# Shaping a minibinder against thioredoxin

The binder covers a surface of thioredoxin made mostly of loops. One loop carries a histidine, a cysteine and a neighbouring arginine, another offers exposed backbone for hydrogen bonding, and beside them an aspartate borders a hydrophobic patch on a helix. The 91-residue minibinder meets this surface with its beta strands. All structures and binding effects described here are predicted by a model, and none is an experimental observation.

Target sequence: MTVLYFTSPHCRPCRSFGPLLKQELAELGVEAETVFVDTFAGLSKADSYGVSSTPTVVIERNGEEISRFTGALLGDSLKDALSVLR

Starting binder sequence: GNPNLEIEVKVENEKEGWLFVEEGNRSVFIIVDGKRAAAIYFEDGSDEKFKTKPITLEEAKEYVKEALELAEDEEVKAKARELIKLIEAQQ

Predicted complex (target, then binder):
Amino acid sequence: MTVLYFTSPHCRPCRSFGPLLKQELAELGVEAETVFVDTFAGLSKADSYGVSSTPTVVIERNGEEISRFTGALLGDSLKDALSVLR
Amino acid sequence: GNPNLEIEVKVENEKEGWLFVEEGNRSVFIIVDGKRAAAIYFEDGSDEKFKTKPITLEEAKEYVKEALELAEDEEVKAKARELIKLIEAQQ
């Protein structure tokens, strides 16, 4: 499975969310591909995925998107959103 | 000077750099990569929605010049001048 994490250095909600996401993913044995939307490569990827907000997490299996969420989910909401990875 | 205004500038390499300006709950990145430039506008501040607009190198340079005029920090000013030179080298 592939996890893409769209973010930027100045995204205020991302400051606390990013470390929490990475901690939860590490517990699941998963490492996210971080995509910075303040770069042309990251912006191009955001456009390809229809991403227009940060933080956004996209989860794919075999190149197909199986779920996504936007915003800084915390606690059980984050765990529920990531349960597809189990 | 203006406590509601943040300006940051970075030159990553010979072809890439960016300007970030934040005022209140609105912000914009101006990004440059070789001959390409874009403006990325962040709205509402809370969930960080953004909209993008391709812009010309000339438009990007004008944003950086405006930031140079508004900046008070000499290090920011120096980086803005460097970014202007980067843009001019691509034109």

Each candidate makes one edit to the incumbent, the best design so far, and is compared with it. Edits always refer to the binder, and thioredoxin's residues are marked as the target's.

## Strand 3 and the paired backbone of strand 5

What does D33W do on strand 3?

Result: Predicted affinity is far lower. Binder D33 rests against target F40, whereas with tryptophan the binder cannot be placed reliably. The large ring may not fit here, but there are no dependable new contacts to show why.

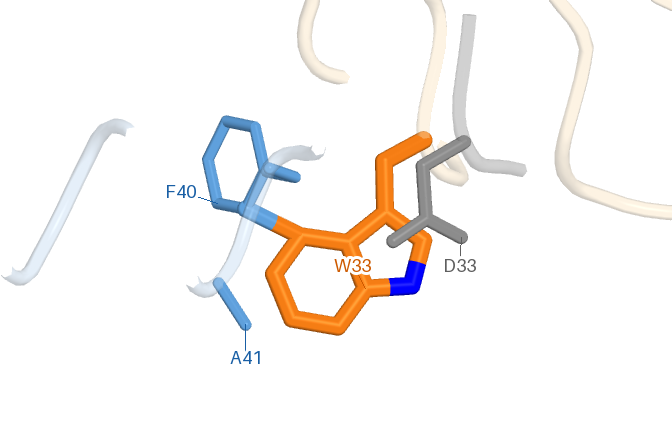
D33W is shown near target F40 and A41, with the old side chain in gray, the new one in orange and target residues in blue. Here and below, any dashes link polar atoms that lie close in one sampled model; a bond that most other predictions lack is treated as absent in the text.

How does E48Y fare on strand 5?

Result: The prediction is about level, and the starting design stays. Binder E48 touches target P13 and T54 and pairs with the T54 backbone. Tyrosine keeps the pairing, lies against target H10, C11 and P13, and hydrogen-bonds to the H10 backbone, all for no net benefit.

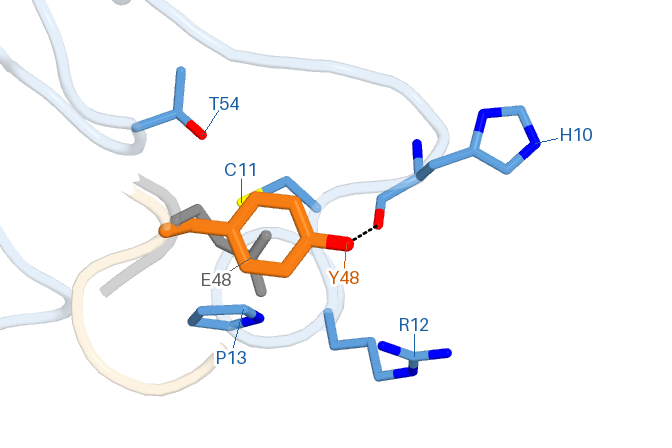
E48Y is shown with target H10, C11, P13 and T54.

What about E48Q at the same position?

Result: This candidate comes out ahead in the prediction and becomes the incumbent. Glutamine keeps the backbone pairing and touches target C11 and P13. Elsewhere, binder F42 meets target V37, and binder D47 touches and hydrogen-bonds to target S53. Glutamine is shaped like glutamate, so shedding the charge may be what helps.

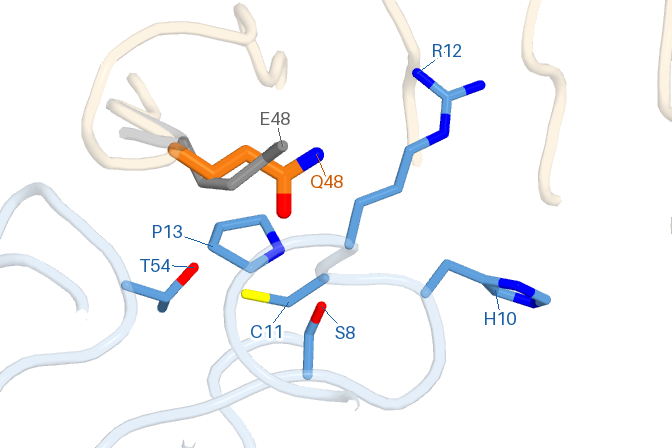
E48Q appears beside target C11, P13 and T54.

Further along the strand, what follows from F50Y?

Result: The modelled interaction gets weaker, so F50 stays. Phenylalanine nestles among target V37 and V51 through T54, pairing its backbone with target S52. Tyrosine keeps most of this and hydrogen-bonds to the target V51 backbone, but binder D47 loses hold of target S53. The new bond may not repay the cost of burying a hydroxyl.

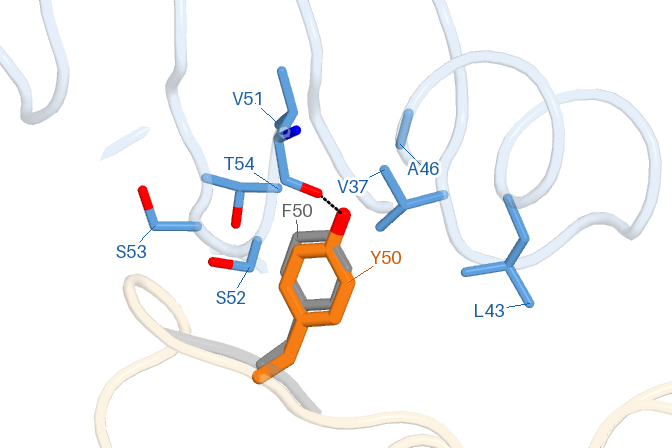
F50Y is drawn among target V37, V51, S52, S53 and T54.

## Around the target's histidine and serine loops

What happens when E22R reverses a charge on strand 2?

Result: Predicted affinity is much higher, and R22 is carried forward. Glutamate's salt bridge with target R12 gives way to an arginine that lies along R12 and hydrogen-bonds to the target H10 backbone. Binder W18 now touches target H10, and binder Q48 gains hydrogen bonds to that residue's backbone and to target T54. This network apparently outweighs the nearby positive charges of target R12 and R15.

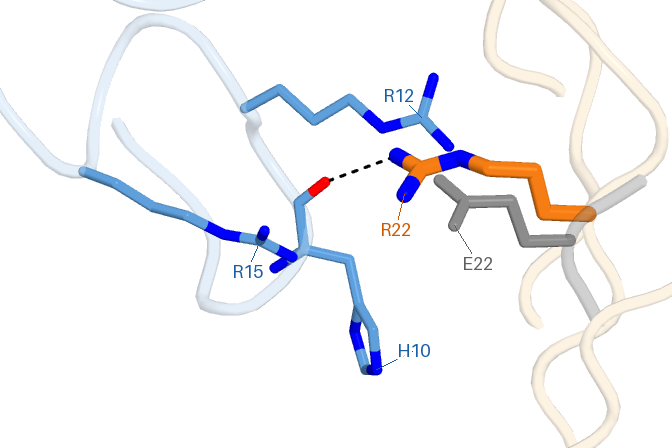
E22R is shown with target H10, R12 and R15.

How does the loop edit D47H compare?

Result: It is inferior by the score and is dropped. Aspartate hydrogen-bonds to target S53, while histidine leans on target S53, T70 and G71 without that bond. A small polar side chain seems to suit this loop better than a ring with broader contact.

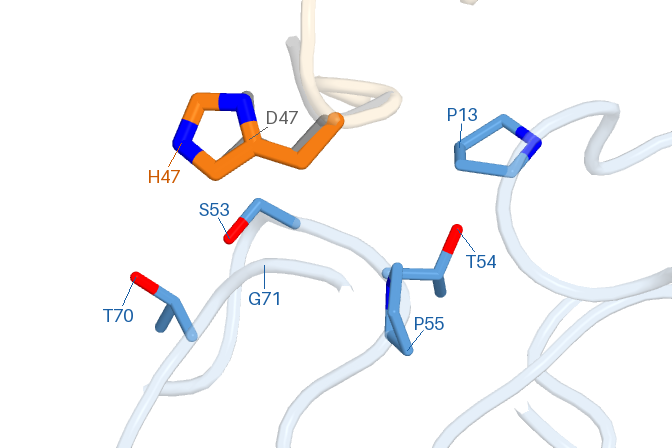
D47H appears with target S53, T70 and G71.

Back on strand 5, what is the effect of Q48F?

Result: The candidate falls far behind in the prediction. Phenylalanine touches target H10 and C11 and keeps the backbone pairing with target T54, but it cannot make glutamine's side-chain hydrogen bonds. A nonpolar ring probably leaves the target's polar groups here without partners.

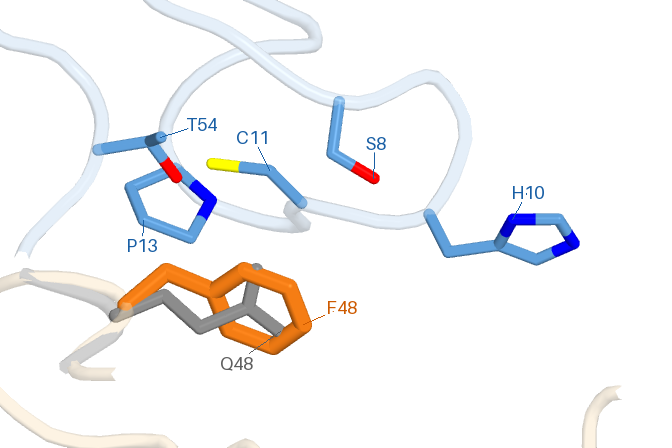
Q48F is drawn beside target H10, C11 and T54.

Where does R22Q leave the design?

Result: Predicted affinity is lower, and arginine stays. Glutamine only grazes target R12 and lacks the bond to the target H10 backbone, while binder W18 also leaves H10. Relief from charge repulsion does not appear to make up for the lost reach.

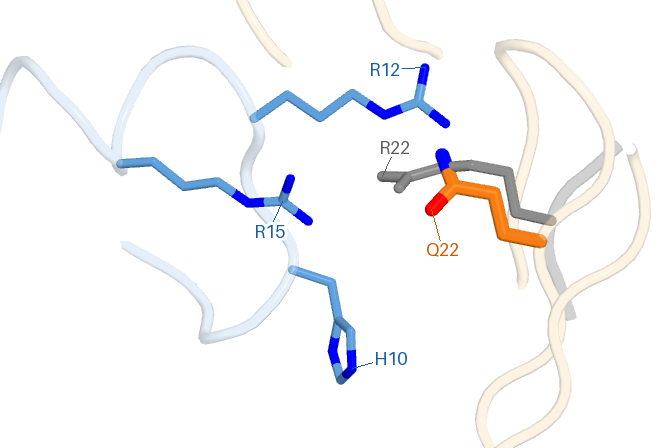
R22Q is shown near target H10, R12 and R15.

## Strand 4 and the loop after strand 2

What comes of enlarging a strand 4 ring with F42W?

Result: The modelled interaction gets much weaker. Tryptophan keeps phenylalanine's contact with target V37 and adds target S8. However, binder Q48 loses its side-chain hydrogen bonds as it comes against target P13, and binder D47 loses its bond to target S53. The extra bulk likely disturbs these neighbours.

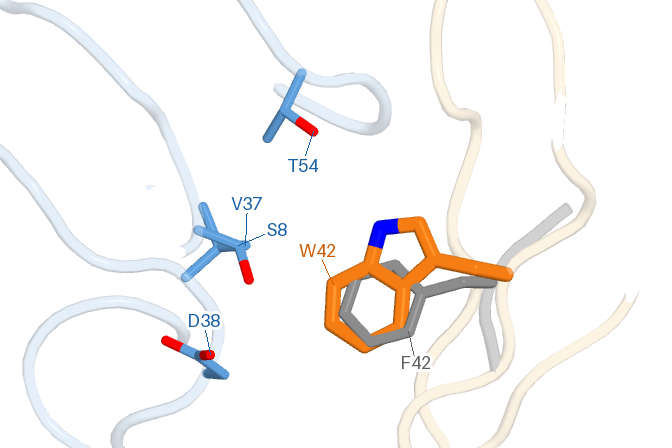
F42W appears with target S8, V37, D38 and T54.

What does G24I change in the loop?

Result: The candidate is roughly tied by the score and is not kept. Glycine hardly reaches target R12. With isoleucine there is a backbone hydrogen bond to that residue, and binder N25 bonds to it too, but binder D47 releases target S53. The gains and the loss may cancel.

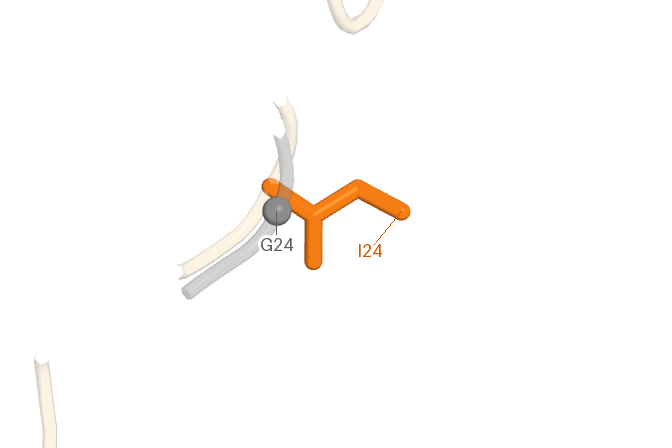
G24I is shown with no target residue close enough to draw.

How does I40F fare on strand 4?

Result: It comes out behind in the prediction. Binder I40 sits against target L43, and the phenylalanine replacing it also reaches target V37 and D38. Meanwhile binder F42 loses target V37 and binder F50 loses target A46, which suggests that the ring crowds the surrounding hydrophobic cluster.

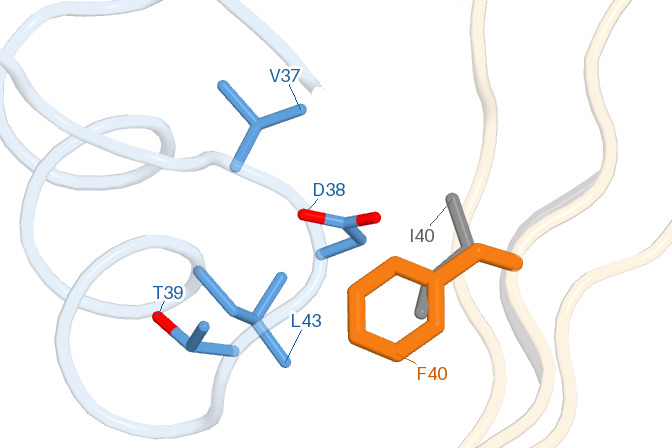
The binder's I40F is drawn with target V37, D38 and L43.

And what of F42M, nearby on that strand?

Result: Predicted affinity is essentially unchanged, and the incumbent keeps F42. Methionine gives up the contact with target V37 and finds no lasting replacement, and binder Q48 loses its side-chain bond to target T54. Neither contact seems essential.

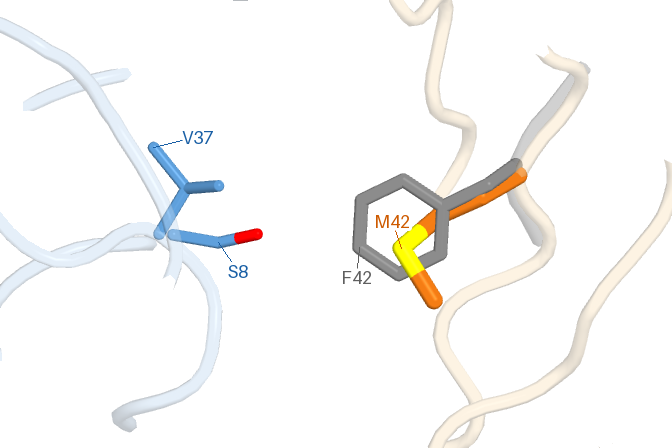
F42M is shown near target S8 and V37.

## Across the face of strands 2 to 4

What does R22T do on strand 2?

Result: Threonine is inferior to arginine by the score. It makes no persistent contact with the target, and is probably too short to reach the backbone that arginine bonds to. Binder E8 and W18 also lose target H10, and binder F42 loses target V37.

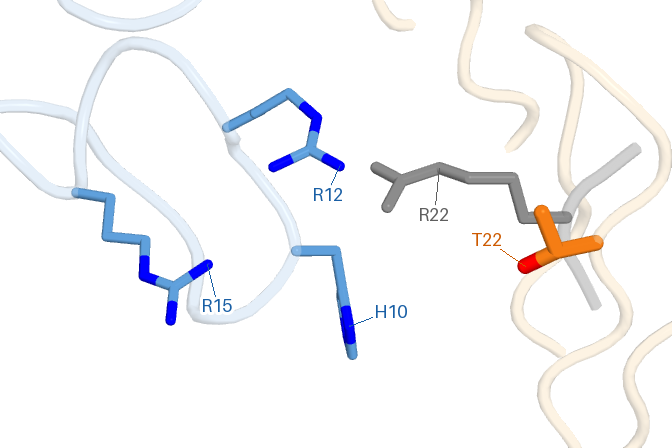
R22T appears with target H10, R12 and R15.

How does an aromatic ring compare there, in R22Y?

Result: Predicted affinity is far lower. Tyrosine still lies against target R12, but the bond to the target H10 backbone is gone, as is a salt bridge between binder D44 and target R12. Only arginine makes that backbone bond among the residues tried here, which may explain its lead.

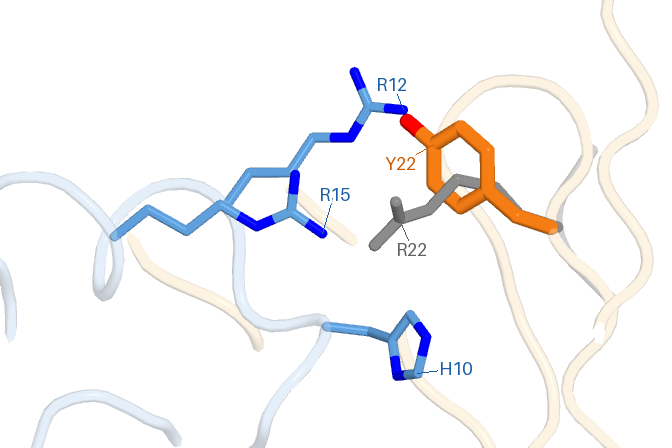
R22Y is drawn beside target H10, R12 and R15.

What follows from I40K on strand 4?

Result: This candidate is far inferior by the score. Isoleucine offers target L43 a nonpolar partner, whereas lysine leaves the placement of the binder uncertain. The cost of burying a charge is a plausible cause, though no contacts are available to confirm it.

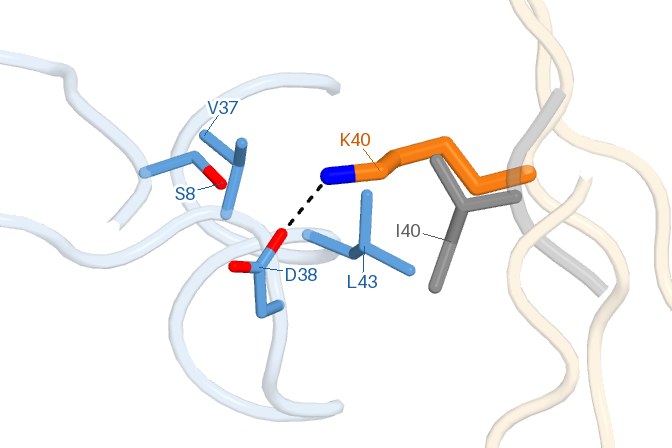
I40K is shown with target V37, D38 and L43.

What follows from F29K on strand 3?

Result: The modelled interaction gets stronger, and K29 joins the incumbent. Phenylalanine simply rests on target H10 and D38, while lysine hydrogen-bonds to H10 and forms a salt bridge with D38. This polar match seems to outweigh binder E8 and W18 losing target H10 and binder F42 losing target V37.

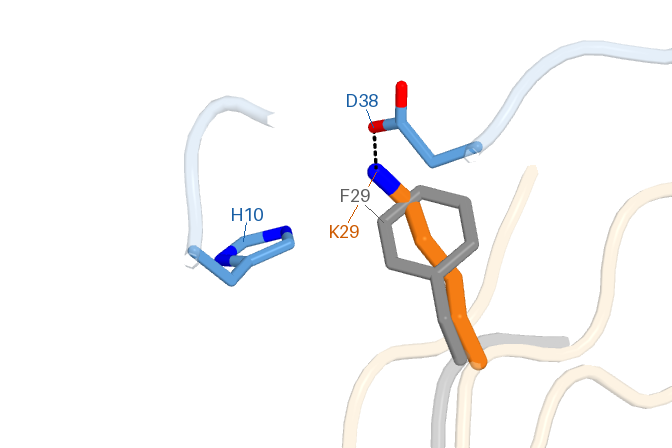
F29K appears with target H10 and D38.

What is the effect of lengthening an acid with D33E?

Result: The prediction holds about even, so D33 remains. Aspartate and glutamate both lie against target F40, and the added methylene brings no new interaction.

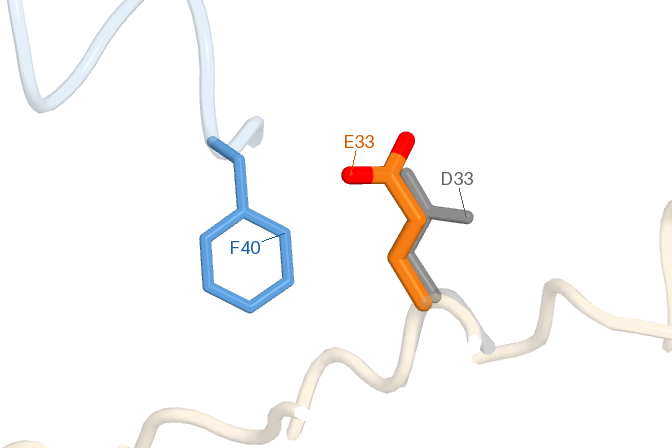
D33E is shown beside target F40.

## The whole interface

The best design carries E48Q, E22R and F29K. Its predicted affinity is far higher than that of the start, and its interface is modelled with confidence.

Final binder sequence: GNPNLEIEVKVENEKEGWLFVREGNRSVKIIVDGKRAAAIYFEDGSDQKFKTKPITLEEAKEYVKEALELAEDEEVKAKARELIKLIEAQQ

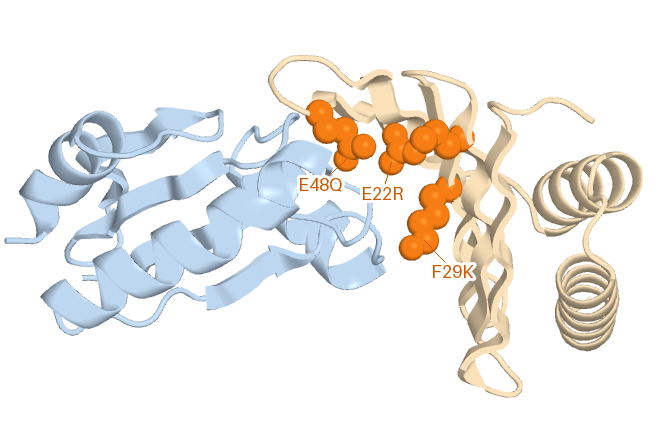
The final complex is shown with the target in pale blue, the binder in pale orange and the side chains that differ from the start as orange spheres.

What does this target want from a binder?

The predictions favor a strand that pairs with the backbone of target S52 and T54, here through binder positions 50 and 48. Phenylalanine is preferred to tyrosine at 50, where it reaches target V37, L43 and A46. Isoleucine at binder position 40 covers target L43, while binder I31, D33, R36 and A38 surround target F40.

Around target H10, the predictions favor long polar side chains. Binder R22 and Q48 hydrogen-bond to its backbone, and binder K29 links it with target D38. Binder D44 supplies a salt bridge to target R12, yet position 22 does far better with arginine than with glutamate, so charge matching alone is a poor guide.

The predictions disfavor tryptophan at binder positions 33 and 42, phenylalanine or lysine at 40, histidine at 47, phenylalanine at 48, and every tested alternative to arginine at 22. They tolerate glutamate at 33, methionine at 42 and isoleucine at 24. Overall, they reward side chains that match the local chemistry and leave room for their neighbours more than those that simply touch more of the target.